Designing a minibinder against an archease domain protein

The target is an archease domain-containing protein from an unclassified Candidatus Omnitrophota bacterium. Its site combines a helical face, bearing aromatic and charged side chains, with neighbouring strands and loops.

Target sequence: MKRYEQFSHTADIGVRVFGRTLEELFENAAFAMFDIIADLDGLKGDITRDFELTAPNYEELLISWLDELLYNFYTKGIIFYKFEVTLVSADLINAKAFGRAVSDNRNRLKTEIKAATYYNLKIIKKDDYYEVDIIFDV

Starting binder, 85 residues: QEYELSILSNRELSEANIEEAMRRFGLLFLEKIPEEGEAVRYRFRVPKIVNKTPHDLADAVRRFLHRKEGREMLYIPVLIRPVKQ

Folding the sequences together gives this model.
């Protein structure tokens, strides 16, 4: 099963993200976001960050997760390329992300993402998997 | 229902732009907190939101400030949460 597919949404970028579990869905959403931001092919690094975040529902939790990663990208100069989400519950996420400093990898940068938006954001459970469409403000 | 609105900016924002956002969107200043590096957190109280959702307000504040600052690589996420009663 693919991690995500991209689609156009006016001047913004949309992704349809897939996961067999909510944990995998959140991992693949983070991957999709950074795959838009930068060329991740062959990227390796020595930076790790741990995350524990809360929100009142799954959709707000997803946005909080993506926003925290964007915060690290913009404020700490980290390109994340690998994600391990260990828990997603109705109001909590525990995760780890692996990254590399932007300073030596500016040539990898592709598209600036200003925000992950709530536009039509709904996590949908299918028979064997979850999916979500995310619109990024670029 | 009263809300708290928090702006976490990767760069210090112009005082004039913050003041204009406060007037335009009905934000009451609470606190300016330095964060790691050049990042700054701004906290506000929003006594009441009328005729829009909290997410719409947060988006409007973010878009307004991003436009007024006009800088590349500026990241200004806006978080809005209800204040516990």
């Amino acid at each position: 099963m693919k991690r995500y597919e991209q689609f156009s949404h006016t001047a913004d970028i949309g992704v349809r993200v897939f996961g067999r579990t909510l944990e995998e869905l959140f991992e693949n959403a983070a991957f999709a976001m950074f795959d838009i931001i930068a060329d991740l092919d062959g990227l390796k690094g020595d930076i790790t960050r741990d995350f524990e975040l809360t929100a009142p529902n799954y959709e707000e939790l997803l946005i909080s997760w993506l926003d925290e990663l964007l915060y690290n990208f913009y404020t700490k100069g980290i390109i994340f390329y690998k994600f391990e989400v260990t828990l997603v519950s109705a109001d909590l996420i525990n995760a780890k992300a692996f990254g590399r400093a932007v300073s030596d990898n500016r040539n990898r940068l592709k598209t600036e993402i200003k925000a992950a938006t709530y536009y039509n954001l709904k996590i949908i459970k299918k028979d064997d998997y979850y999916e979500v469409d995310i619109i990024f403000d670029v | 229902q009263e809300y708290e609105l928090s702006i976490l900016s990767n760069r210090e924002l112009s005082e004039a732009n913050i003041e204009e956002a406060m007037r335009r969107f009905g934000l009451l200043f609470l606190e300016k907190i330095p964060e790691e590096g050049e990042a700054v957190r701004y906290r506000f109280r929003v006594p009441k939101i009328v005729n829009k959702t909290p997410h719409d307000l947060a988006d409007a504040v973010r878009r307004f400030l991003h436009r007024k600052e006009g800088r590349e690589m500026l990241y200004i996420p806006v978080l809005i949460r209800p204040v516990k009663q």

All structures and outcomes here are computed, not measured, so each statement about binding is a prediction from a modelled interface. Every candidate edits the working design, meaning the best binder so far, and is compared with it. Edits always refer to binder residues.

1. Q: How is predicted binding affected by E35K? A: It isn't, really. The glutamate, on the binder's second strand, only grazes target Y71, and the lysine finds no stable partner. The position seems too peripheral for a charge reversal to matter, and the edit is not kept.

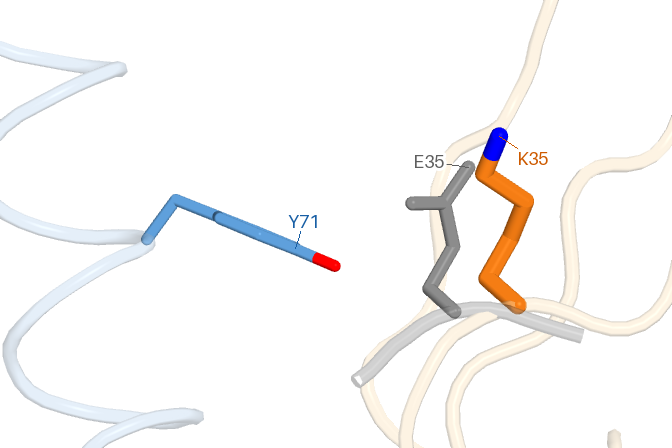
E35K beside target Y71, with the old side chain in gray, the new one in orange and target residues in blue. In every panel, a dashed line is a polar contact in that particular model; the text follows the consensus of the predictions, so the two can differ.

2. Q: Does predicted binding survive M73Q intact? A: No, it weakens. This loop methionine rests against target F73 and Y74. Glutamine is similar in length, but its polar amide may suit those rings less well than a greasy thioether. The candidate has no reliable placement on the target and is dropped.

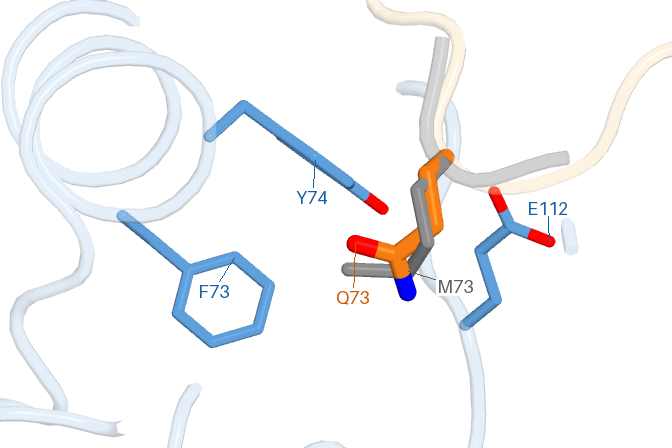
M73Q with target F73, Y74 and E112.

3. Q: Does R62N compromise predicted recognition of the target? A: Yes, it does. The arginine, on the binder's second helix, lies against target A115 and forms a salt bridge with target D137. Asparagine is short and neutral, so this particular design may miss that charge pair. The docking becomes uncertain, and arginine stays.

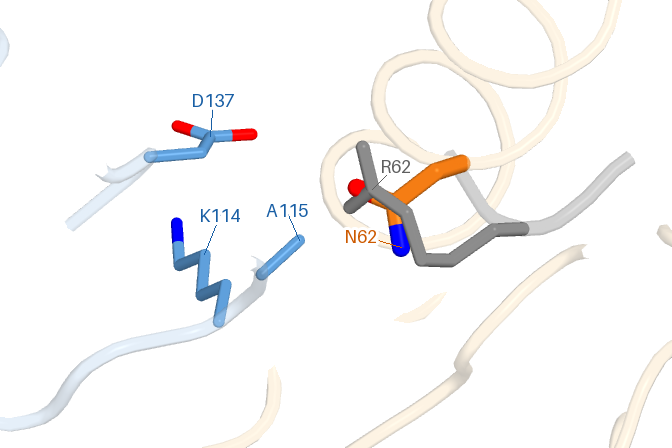
R62N with target K114, A115 and D137.

4. Q: What does M73I do to predicted binding? A: It lowers it. Isoleucine is hydrophobic, yet the complex cannot be modelled with confidence. Methionine's flexible, unbranched shape may be what lets it fit against target F73 and Y74, and it remains.

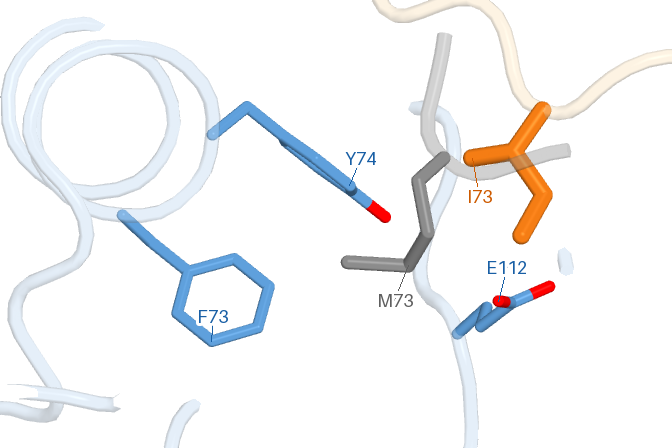
M73I with target F73, Y74 and E112.

5. Q: Does predicted binding come through R62K intact? A: No, it declines. Lysine keeps the positive charge that pairs with target D137, but lacks arginine's broad guanidinium group. With no trustworthy pose the cause is unclear, though charge alone appears insufficient here. The edit is discarded.

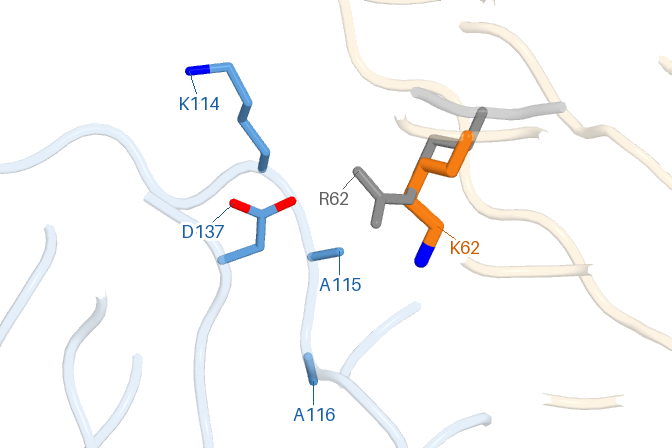
R62K with target K114, A115, A116 and D137.

6. Q: Is predicted recognition compromised by H66R? A: Yes, it suffers. The histidine, also on the second helix, leans on target K114. Arginine would put a longer, positive side chain near that lysine, which could repel it, although the placement is too uncertain to tell. Histidine stays.

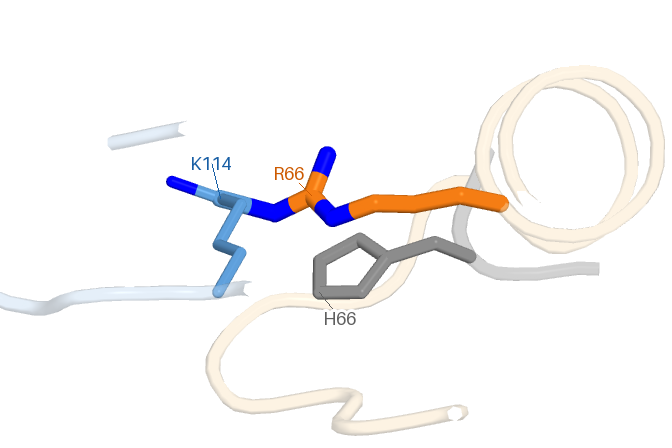
H66R with target K114.

7. Q: How is predicted binding affected by M73G? A: Negatively, with no dependable pose. Glycine leaves no side chain to meet target F73 and Y74 and may loosen the loop. Like glutamine and isoleucine, it is passed over for methionine.

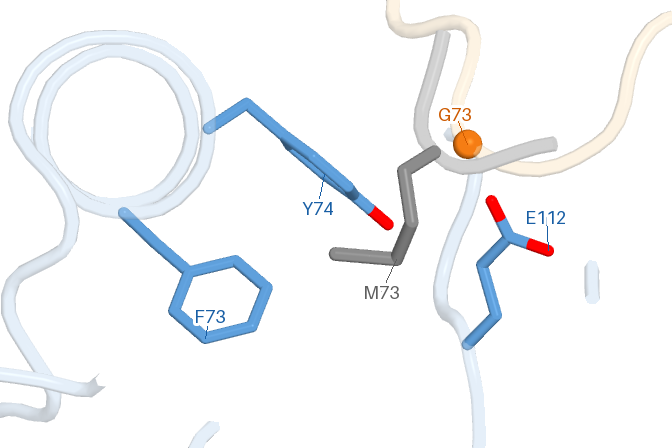
M73G with target F73, Y74 and E112.

8. Q: Does predicted binding survive R62F/R81F intact? A: No, it weakens. R62 bridges to target D137, while R81, on the fourth strand, just brushes target T54. Both charges give way to aromatic rings, and no credible docking emerges. Neither edit can be singled out, and both are dropped.

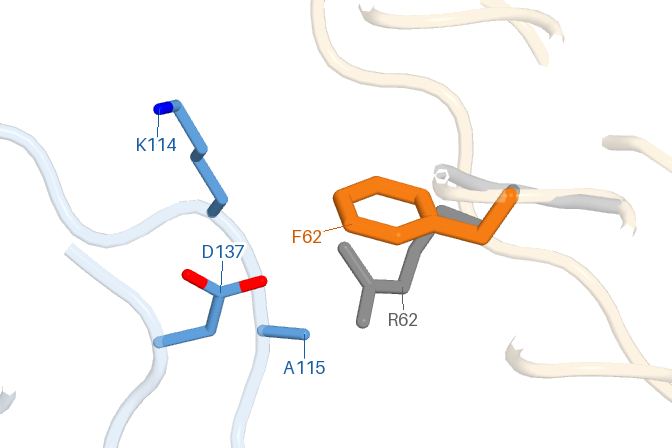
R62F, laid onto the working design's pose, with target K114, A115 and D137.

9. Q: Does H66E/Y75D compromise predicted recognition? A: Yes, and the pose becomes unreliable. Besides H66 against target K114, this replaces a loop tyrosine that nestles among target L70, Y71 and Y74 and hydrogen-bonds to the backbone of target D67. A small acid plausibly suits that hydrophobic patch poorly, but the effects cannot be separated. Neither edit is kept.

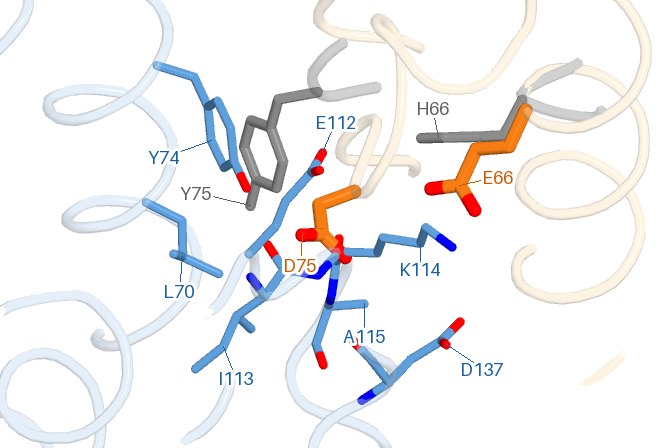
H66E/Y75D, laid onto the working design's pose, with target residues including L70, Y74 and K114.

10. Q: How does predicted binding respond to L74K/Y75M? A: Negatively. The loop leucine makes only glancing contact with target E112, while methionine at 75 gives up the ring lying against target L70, Y71 and Y74. Either change could explain why the candidate lacks a convincing placement, and it is set aside.

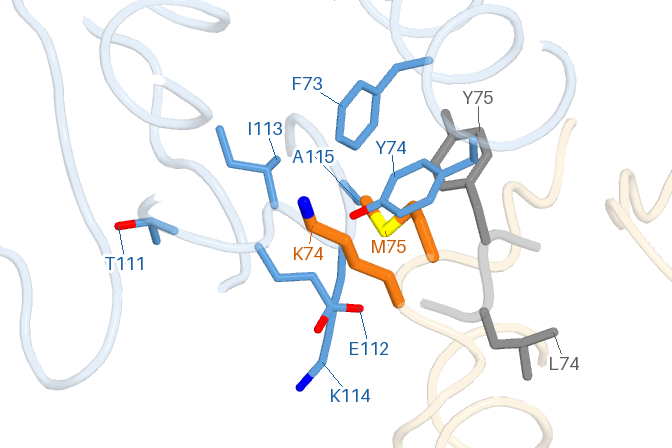
L74K/Y75M, laid onto the working design's pose, with target residues including F73, Y74, E112 and K114.

11. Q: Does predicted binding survive Y75F intact? A: Yes, and it improves greatly. Removing the hydroxyl costs the hydrogen bond to the target D67 backbone, but the ring keeps target L70, Y71 and Y74 and now also presses against target D67 and K114. A wholly nonpolar ring probably sits more comfortably here.

Elsewhere, binder R63 gains a salt bridge to target D12, both R62 and R63 settle against target D137, and binder M73 loses target F73. This becomes the working design.

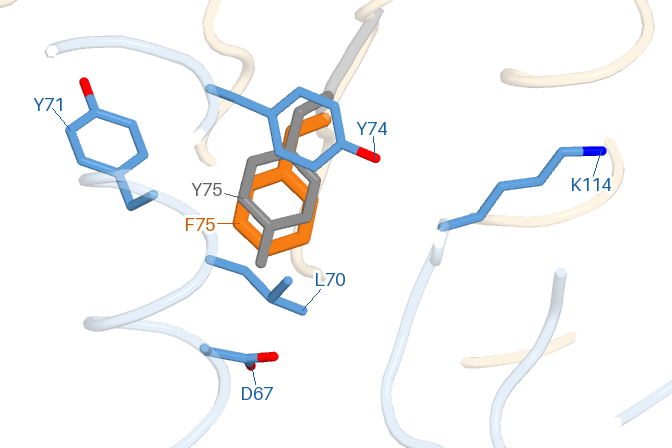
Y75F with target D67, L70, Y71, Y74 and K114.

12. Q: Does M73G/F75H compromise predicted recognition? A: Yes, severely. Glycine removes the side chain touching target Y74, and histidine puts a smaller, polar ring where phenylalanine fills the hydrophobic patch. No reliable pose remains. M73G was unfavorable alone in the starting design, but histidine's share is unknown. Both are dropped.

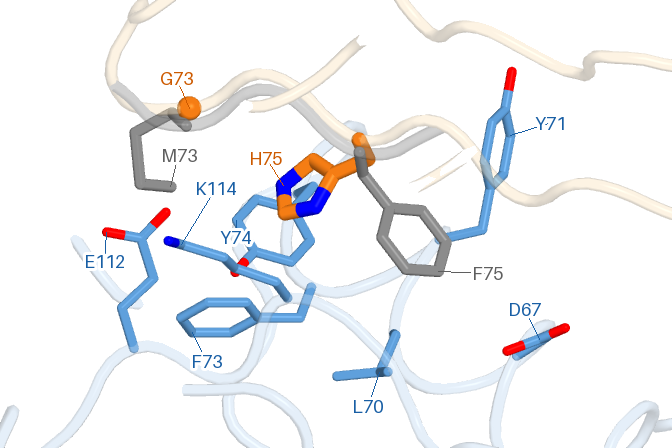
M73G/F75H, laid onto the working design's pose, with target residues including L70, Y71, F73 and Y74.

13. Q: How is predicted binding affected by P77S/L79K? A: Positively. On the fourth strand, the proline hardly reaches target D67 and the leucine has no lasting contact. Serine now hydrogen-bonds to target D67 and lysine to target S64, suggesting that polar groups suit this side of the target helix. Binder A39 also meets target Y71, while F75 loses target K114. The credit belongs to the pair, and both edits join the working design.

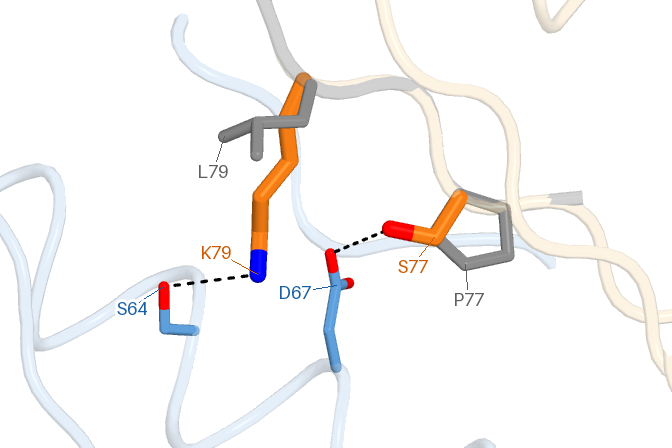
P77S/L79K with target S64 and D67.

14. Q: Does predicted binding survive E36A intact? A: Yes, essentially intact. The second-strand glutamate forms a salt bridge with target K76, and alanine makes no steady contact. The bridge apparently adds little, perhaps because water competes for both charges. With nothing gained, E36 stays.

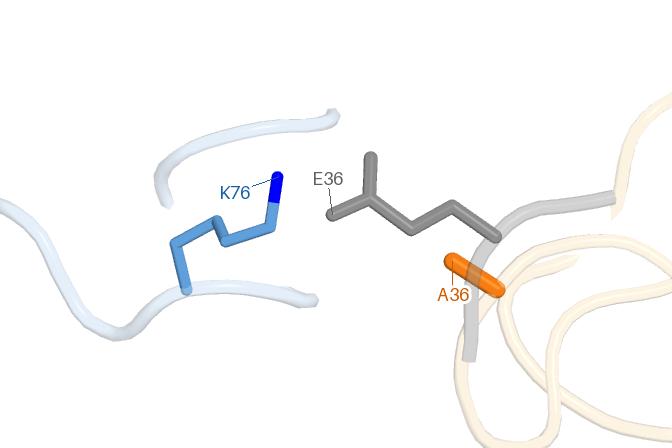
E36A with target K76.

15. Q: Does E36D/K79Q compromise predicted recognition? A: No, it is about the same. Aspartate preserves the salt bridge to target K76, while glutamine trades lysine's hydrogen bond to target S64 for a faint touch. That bond may therefore be dispensable. The working design is unchanged.

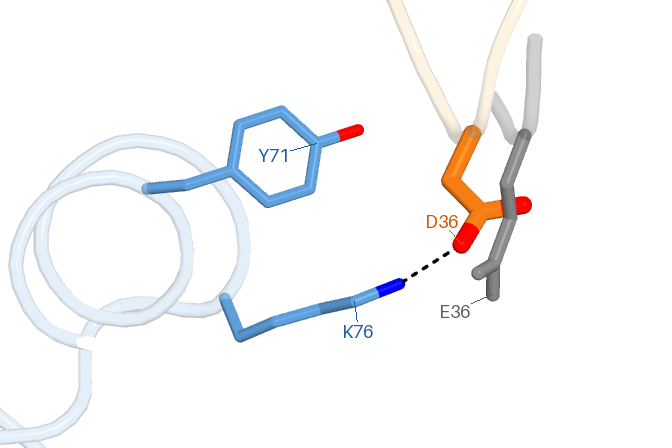
E36D with target Y71 and K76.

16. Q: What does H55S/K79Y do to predicted binding? A: It reduces it. The histidine, on the second helix, hydrogen-bonds to target E60 and lies against both E60 and target Y118, whereas the shorter serine keeps only Y118. Tyrosine at 79 touches target S64 without the hydrogen bond, and binder R62 and R63 lose their close packing with target D137. Losing the hold on E60 is a plausible cause, but it is not tested alone. Neither edit is kept.

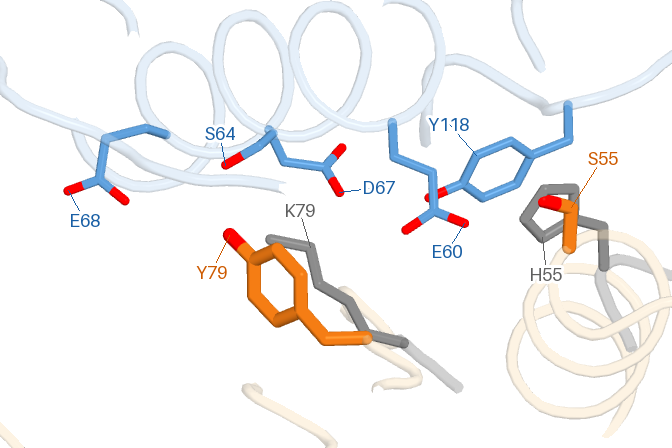
H55S/K79Y with target E60, S64, D67, E68 and Y118.

17. Q: Does predicted binding survive I7V/R62N intact? A: Yes, and it improves by a wide margin. Position 7, on the first strand, has no stable target contact before or after. N62 gives up the salt bridge to target D137 and only skims target A115. Along the same helix, however, binder A58 now meets target Y118, and binder D59 and H66 hydrogen-bond to the target backbone at Y119 and K114 respectively. Binder L8 loses target Y71, and K79 loses its hydrogen bond to target S64.

A shorter side chain at 62 may let the helix settle closer. Yet R62N alone was unfavorable in the starting design, so any benefit seems to depend on I7V or the edits adopted since. Both edits are kept.

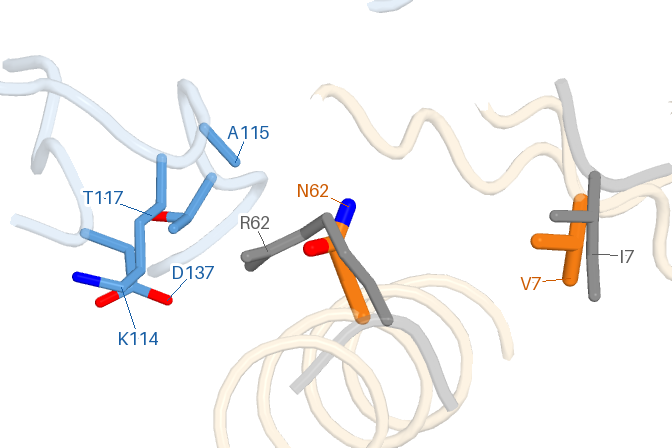
I7V/R62N with target K114, A115, T117 and D137.

The best design overall carries I7V/R62N/Y75F/P77S/L79K. It is predicted to bind far better than the start, with a confidently modelled interface.

Final binder: QEYELSVLSNRELSEANIEEAMRRFGLLFLEKIPEEGEAVRYRFRVPKIVNKTPHDLADAVNRFLHRKEGREMLFISVKIRPVKQ

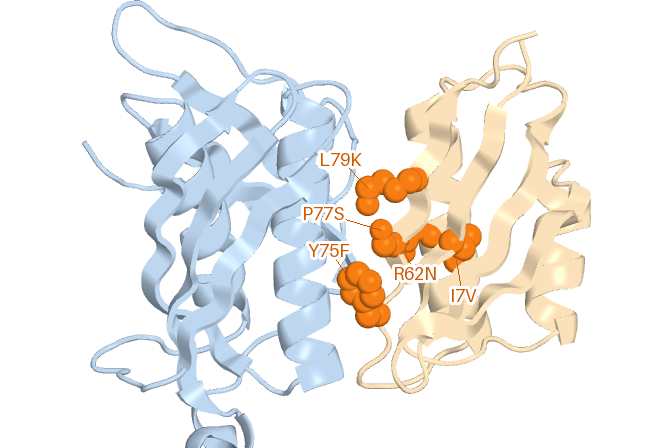
The final complex, with the target in pale blue, the binder in pale orange and side chains that differ from the start as orange spheres.

What does this target want from a binder? The predictions favor a nonpolar aromatic ring at binder position 75, against target L70, Y71 and Y74, with a flexible methionine at 73 beside it. On the fourth strand they favor polar partners for the target helix: in the final model, S77 and K79 engage target D67, and R81 pairs with target E60.

Along the binder's second helix, the favored arrangement has H55 against target E60 and Y118, D59 and H66 bonding to the target backbone, R63 bridging to target D12 and D137, and R67 also reaching D137. Position 62 depends on context, with arginine preferred in the starting design and asparagine present in the final one. Positions 35 and 36 appear tolerant.

The predictions argue against glutamine, isoleucine or glycine at 73 and arginine at 66. Less firmly, since those edits came in pairs, they discourage a polar or non-aromatic side chain at 75 and shortening H55.